Swaps in a minibinder against ribosomal protein bS16

The target is small ribosomal subunit protein bS16 from an unclassified Elusimicrobiota bacterium.

Target sequence: MVRIRFQREGKPGQAYYRLVAVDRRAKRDGRPIEVIGYYNPRLEKEKLKLDEARLTYWRSQGALPSDTVKNLLVESGIWKPTK

Starting binder, 94 residues: SEEKKEYKKLLEEFEKGLEEDIEEIKNDPNLSKEEKKRKRKMLIITVATQLDDETLEELGFTKEEAERIQNLLNELSDEGLEEVLEILREKRAQ

Structure prediction before any mutation:
């Protein structure tokens, strides 16, 4: 099963995050199946850059976000319950 | 080790910056109550993103402690955030 989670990039204090689709059985530091976006919480604007088509695809395949990713997507107005 | 000293220092700076961010939201005269609430939620999400399992493990938290911290943060409540801050302060004092 595929999970959607953050993967940390950069150095401590200068971190930004890839939003990745990754196999559930893979190690936390394993290579992702796909990078679908980027999140930099320290920016004043446009903290989240997301390929929404790729997010939609992975959701259709049953991918589940981590709790933190889900909270970000909900608060950003991107995550809607499936009908 | 040298790596642990760097992380402890960054944790201290992180905690200070977080406290400043909380105060800045509280004191911003241009934000409505609802806008302040949303900004606090986004701040908590930022904290949860930064304190991922790998980071917490490097800081010396057990898997159980890391799960507790993540659960508290993902409640998106001011109370959960304050409890996490206390946990971090206690860890840094060790």
């Amino acid at each position: 099963m595929v999970r959607i989670r953050f993967q940390r990039e950069g150095k401590p204090g200068q971190a930004y995050y890839r939003l990745v689709a990754v196999d559930r059985r893979a190690k936390r530091d394993g290579r992702p199946i796909e990078v679908i976006g980027y999140y930099n919480p320290r920016l004043e604007k446009e903290k989240l850059k997301l390929d929404e088509a790729r997010l939609t695809y992975w959701r259709s395949q049953g991918a589940l976000p981590s709790d933190t990713v889900k909270n970000l997507l909900v608060e950003s107005g991107i995550w809607k319950p499936t009908k | 080790s040298e790596e642990k000293k760097e992380y402890k220092k960054l944790l201290e700076e992180f905690e200070k910056g977080l406290e400043e961010d909380i105060e800045e939201i509280k004191n911003d005269p241009n934000l409505s109550k609802e806008e302040k609430k949303r900004k606090r939620k986004m701040l908590i999400i930022t904290v949860a993103t930064q304190l991922d399992d790998e980071t917490l493990e490097e800081l010396g938290f057990t898997k159980e402690e890391a799960e507790r911290i993540q659960n508290l943060l993902n409640e998106l409540s001011d109370e959960g955030l304050e409890e996490v801050l206390e946990i971090l302060r206690e860890k840094r004092a060790q």

Every structure and every verdict on binding here is computed from modelled interfaces; nothing has been measured.

Problem: The first mutant carries I45T. I45 sits on the binder's helix 2 and packs against N71, L72 and E75 on a target helix. How would you expect this mutant to fare against the starting design?

Solution: Far worse, by prediction. T45 gives no pose the model trusts, so its contacts can't be read. A likely reason is that threonine is smaller and more polar than isoleucine, a poor trade beside L72.

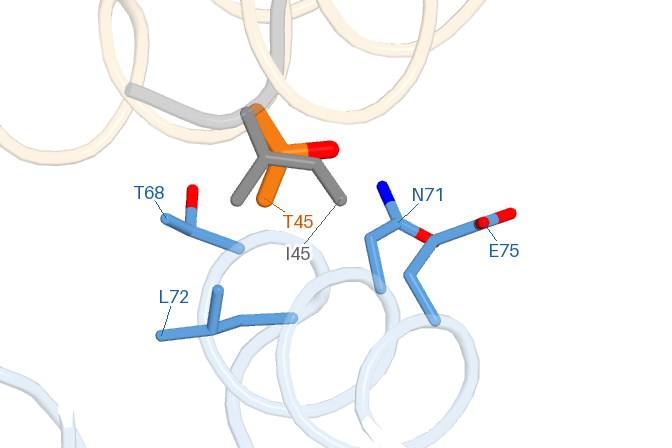
Close-up of I45T, with the old side chain in gray, the new one in orange and target residues T68, N71, L72 and E75 in blue. Dashes in these pictures mark polar contacts in a single prediction; a bond that most other predictions lack is treated as absent in the text.

Problem: The next mutant pairs L10I with E82G. L10, on helix 1, only grazes the target's P12; E82, on helix 5, has no steady contact with the target. Keep the pair or toss it?

Solution: Keep; predicted binding improves, and this mutant becomes the incumbent. Neither I10 nor G82 makes a steady contact, so the interface doesn't explain the gain. Because the swaps come together, neither can claim it.

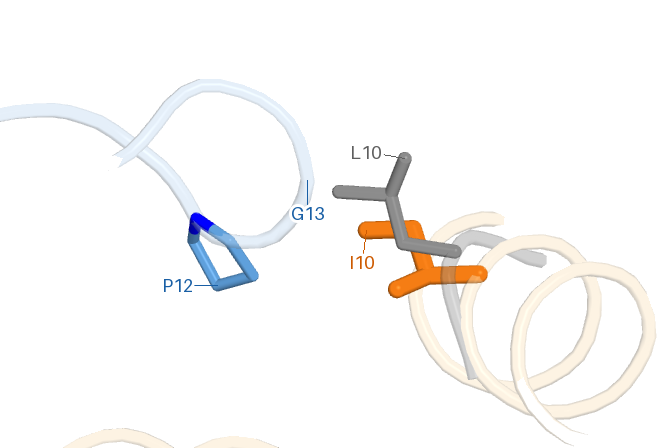
Close-up of L10I, with target residues P12 and G13 drawn.

Problem: G80A adds a single methyl group on helix 5, at a position that doesn't touch the target. What does it do to binding?

Solution: It erodes predicted binding severely, and the incumbent stays. A80 doesn't touch the target either, and the binder's K41 even gains packing on the target's E75. The contacts leave the loss unexplained; an effect on the binder's own fold is possible, but not shown.

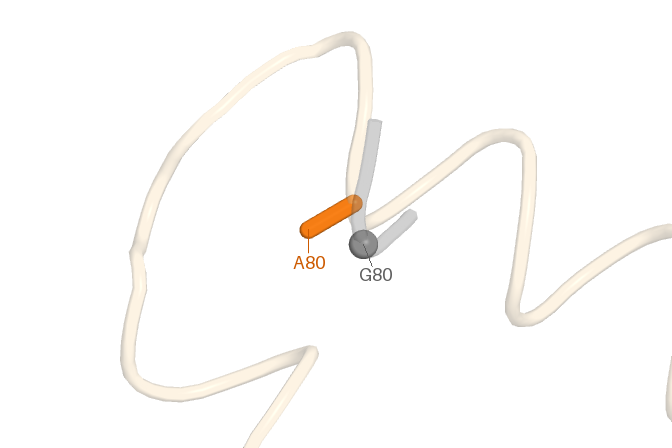
Close-up of G80A, where no target residue is close enough to be drawn.

Problem: T49I changes a helix 2 residue that packs on F6, Y17 and Y39, three aromatic residues on the target's strands. How does the mutant compare with the incumbent?

Solution: It fares better in the prediction and takes over as the incumbent. I49 packs on the same three residues, probably to more effect because isoleucine is greasier than threonine. Around it, I10 now packs on P12 and Q50 on Y17 and P41, while R38 loses its H-bond to the backbone of E75 and T46 its packing on P41.

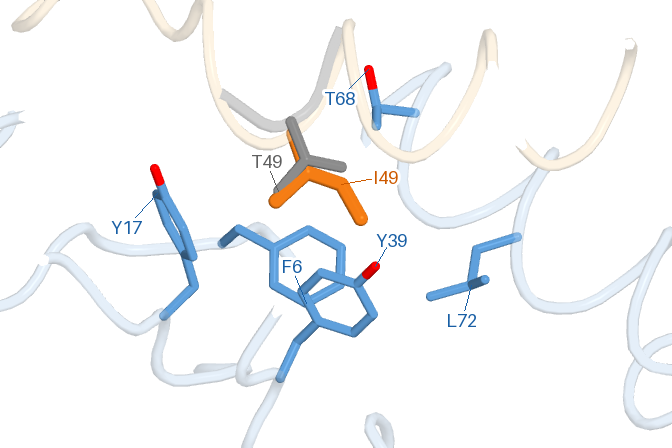
Close-up of T49I, with target residues F6, Y17, Y39, T68 and L72 drawn.

Problem: I49Y puts an aromatic ring at that same spot, where I49 packs on the target's F6, Y17 and Y39. Keep or toss?

Solution: Toss; predicted binding worsens greatly. No reliable pose emerges for Y49. Tyrosine may simply be too bulky for a space that isoleucine fills, even with aromatic neighbors.

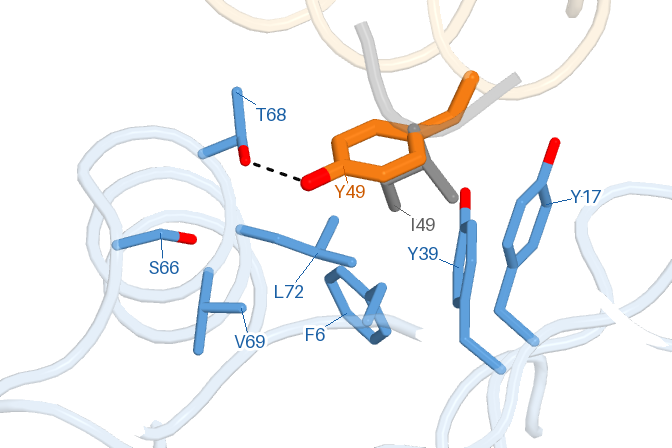
Close-up of I49Y, with target residues F6, Y17, Y39, S66, T68, V69 and L72 drawn.

Problem: Two helix 3 swaps arrive together, T55M and E58D. T55 makes an H-bond to the target's R8 and packs on P12; E58 forms a salt bridge with R8. How do they change binding?

Solution: Together they weaken it, the model predicts, and the incumbent stays. M55 has only a slight contact with R8, and D58 pairs with R28 instead. Methionine can't replace threonine's side-chain H-bond, which may be part of the cost, but the two effects can't be separated.

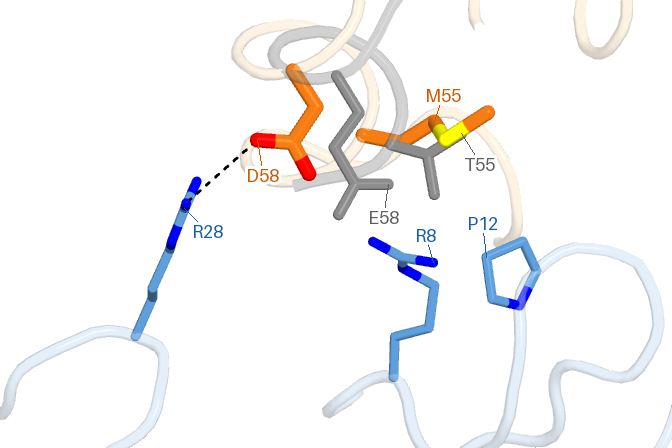
Close-up of T55M and E58D, with target residues R8, P12 and R28 drawn.

Problem: L76I reshapes a greasy side chain in a binder loop, where L76 packs on the target's N71. How does this mutant fare beside the incumbent?

Solution: About equally, as predicted, so the incumbent stays. I76 still packs on N71. Nearby N74 loses its contacts with D67, T68 and N71, while I49 gains packing on T68 and L72 and T46 an H-bond to Y39. Leucine and isoleucine are equally greasy and similar in size, which fits the tie.

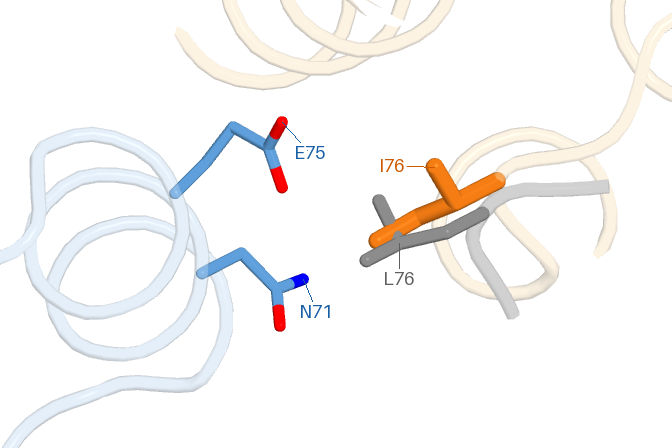
Close-up of L76I, with target residues N71 and E75 drawn.

Problem: D52L replaces a charged loop residue that lies at the edge of the target's R8 and Y17. Is it one to keep?

Solution: Toss; binding is predicted to worsen. This happens even though L52 packs on F6 and Y17, and R38 regains its H-bond to the backbone of E75. One plausible cost is the loss of a negative charge near the positive R8.

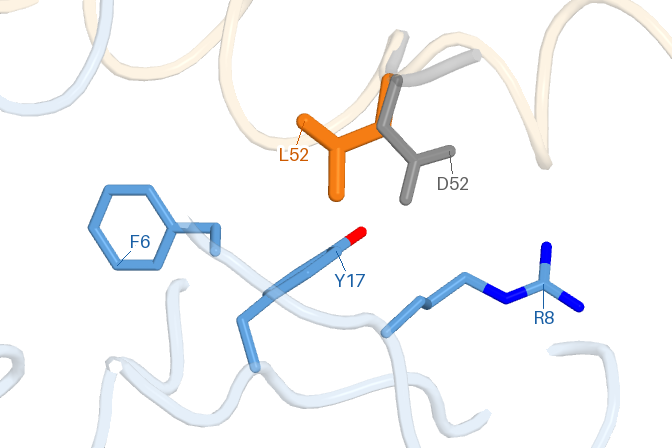
Close-up of D52L, with target residues F6, R8 and Y17 drawn.

Problem: L76S returns to the loop position that packs on the target's N71, this time with a small polar side chain. What happens to binding?

Solution: The prediction has it weakening, and the incumbent stays. S76 holds no steady contact. The surrounding changes, including N74's lost contacts, match those of L76I, which costs nothing. That points to the missing greasy contact at 76 itself.

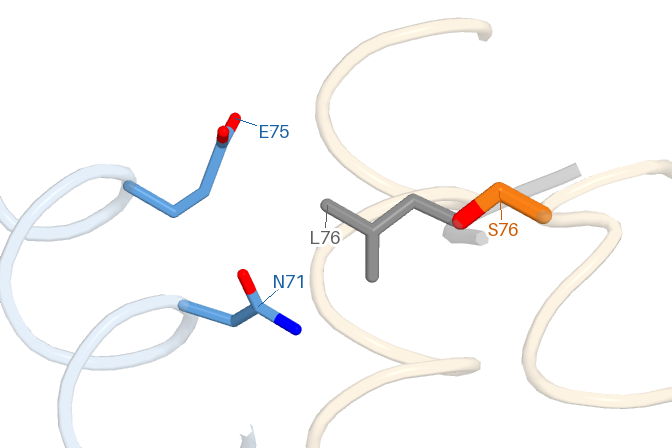
Close-up of L76S, with target residues N71 and E75 drawn.

Problem: I49E puts a negative charge where I49 packs on the target's F6, Y17 and Y39. How would this mutant rank against the incumbent?

Solution: Far worse, according to the model, which finds no dependable pose for E49. A charged side chain probably pays heavily for leaving water to sit among aromatic residues.

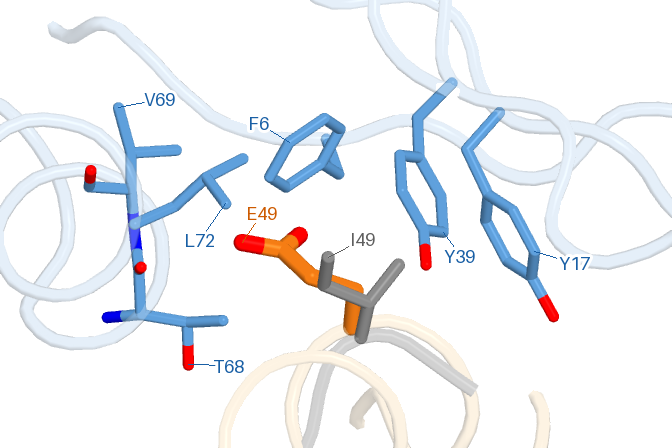
Close-up of I49E, the variant laid onto the earlier design's pose, with target residues F6, Y17, Y39, T68, V69 and L72 drawn.

Problem: I45V trims one carbon from the helix 2 residue that packs on the target's N71, L72 and E75. Keep or toss?

Solution: Either; predicted binding is about the same, and the incumbent stays. V45 still packs on N71 and L72 but not on E75. M42 gains packing on S76, and I49 on T68 and L72. Valine is nearly as greasy as isoleucine, which likely makes the trim tolerable.

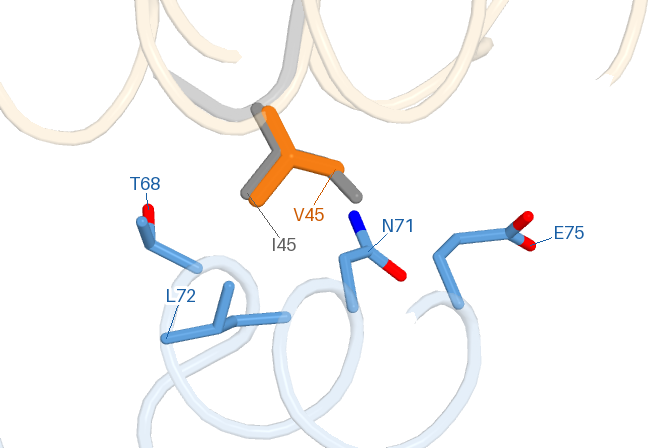
Close-up of I45V, with target residues T68, N71, L72 and E75 drawn.

Problem: I49D tries a shorter acid at the position facing the target's F6, Y17 and Y39. What does it do to binding?

Solution: It sharply erodes predicted binding, and again no trustworthy pose appears. As with glutamate, the likely trouble is a charge in greasy surroundings; the shorter side chain offers no rescue.

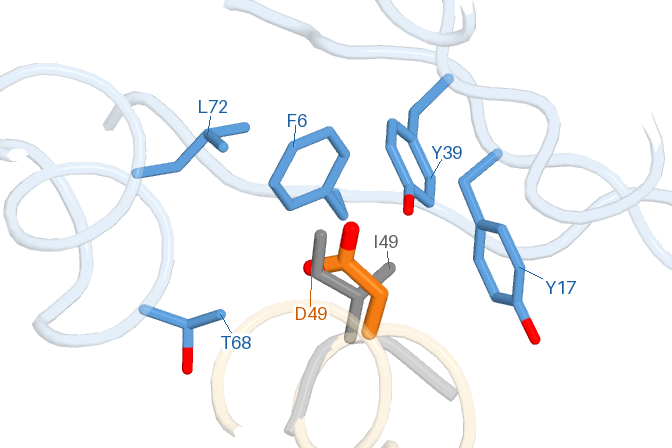
Close-up of I49D, the variant laid onto the earlier design's pose, with target residues F6, Y17, Y39, T68 and L72 drawn.

Problem: L76M puts a longer, flexible, still greasy side chain in the loop, where L76 packs on the target's N71. How does it fare against the incumbent?

Solution: Better, the model predicts, and it becomes the incumbent. M76 packs on both N71 and E75, probably thanks to its extra length. The gain comes even as N74 loses its H-bond to T68 and its backbone H-bond to N71.

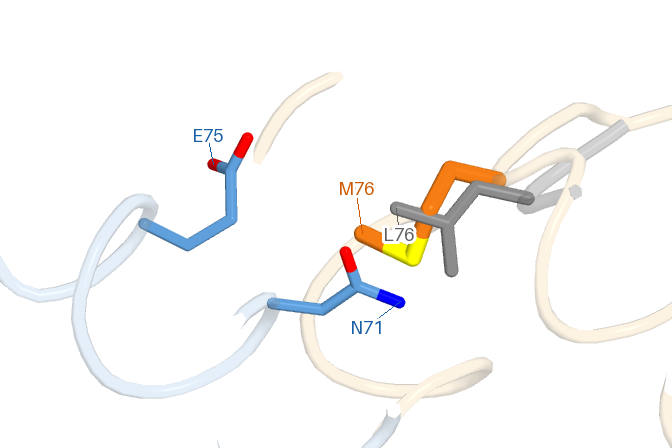
Close-up of L76M, with target residues N71 and E75 drawn.

Problem: E58R reverses the charge of a helix 3 residue that forms a salt bridge with the target's R8 and packs on P12. Keep it?

Solution: Toss; binding is expected to worsen. R58 has no steady contact, and neighboring T55 loses its H-bond to R8. Two positive side chains should repel each other, which suits the result.

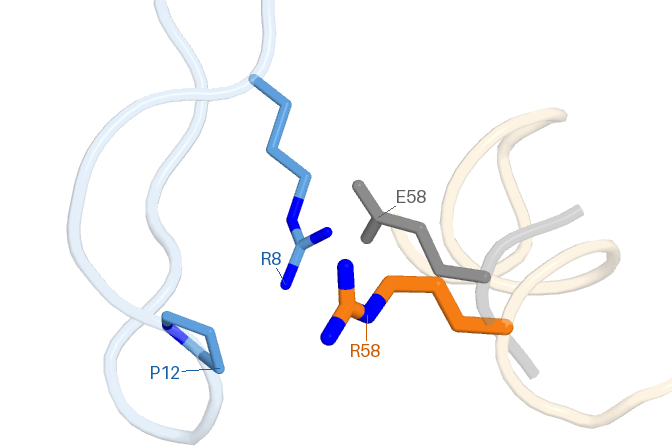
Close-up of E58R, with target residues R8 and P12 drawn.

Problem: Q50N shortens a helix 2 side chain that packs on the target's Y17, Y39 and P41. How does binding change?

Solution: It weakens in the prediction, so the incumbent stays. The packing is gone, leaving an H-bond from N50's backbone to Y17. Asparagine has the same amide group on a shorter chain, so lost reach is the likely cause.

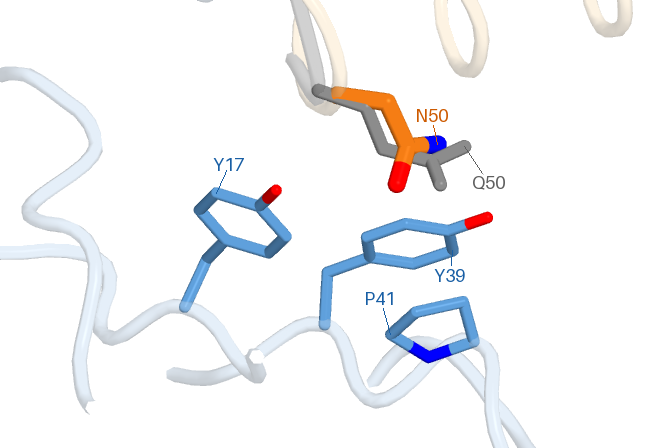
Close-up of Q50N, with target residues Y17, Y39 and P41 drawn.

Problem: The last mutant combines A48L and Q50R on helix 2. A48 packs on the target's T68, and Q50 on Y17, Y39 and P41. How does the pair compare with the incumbent?

Solution: It fares worse by prediction. L48 and R50 keep all those contacts, but N74 loses its packing on D67 and M76 its packing on E75. Those losses may contribute; which swap is responsible remains unknown.

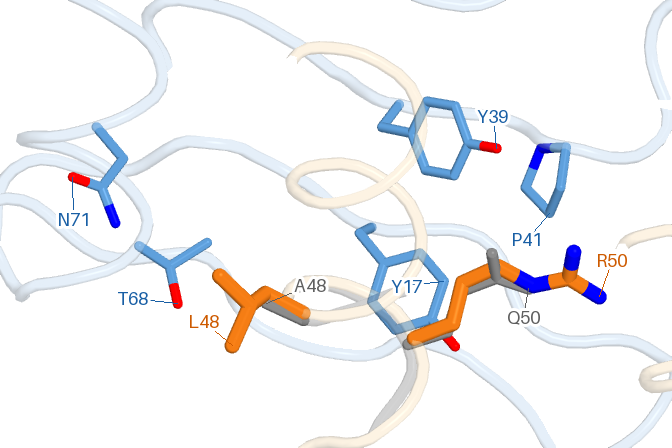
Close-up of A48L and Q50R, with target residues Y17, Y39, P41, T68 and N71 drawn.

The overall best is therefore the L76M mutant, which carries L10I, E82G, T49I and L76M and is predicted to bind far better than the starting design.

Final binder: SEEKKEYKKILEEFEKGLEEDIEEIKNDPNLSKEEKKRKRKMLIITVAIQLDDETLEELGFTKEEAERIQNLLNEMSDEGLGEVLEILREKRAQ

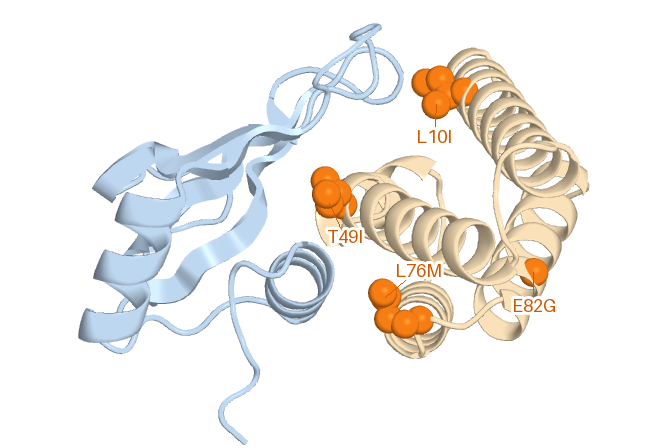
The whole final complex, with the target in pale blue, the binder in pale orange and the side chains that differ from the start as orange spheres.

What does this target want from a binder? The predictions favor a greasy helix 2. Position 49 faces F6, Y17 and Y39 and does best with isoleucine: threonine is weaker, while tyrosine, glutamate and aspartate fail badly. Position 45, against N71 and L72, accepts isoleucine or valine but not threonine. Position 50 favors glutamine's reach over asparagine; arginine there is tested only alongside A48L, so its own effect is open.

In the loop, position 76 wants a greasy side chain, with methionine ahead of leucine and isoleucine, and serine behind. Near the target's R8 and R28, negative charge looks useful: E58 shouldn't become arginine, and D52 is better kept than turned into leucine. T55 and its H-bond to R8 also seem worth keeping, though T55M is tried only together with E58D. Away from the interface, G80 is best left alone, and the benefit of L10I with E82G belongs to the pair until each is tested separately.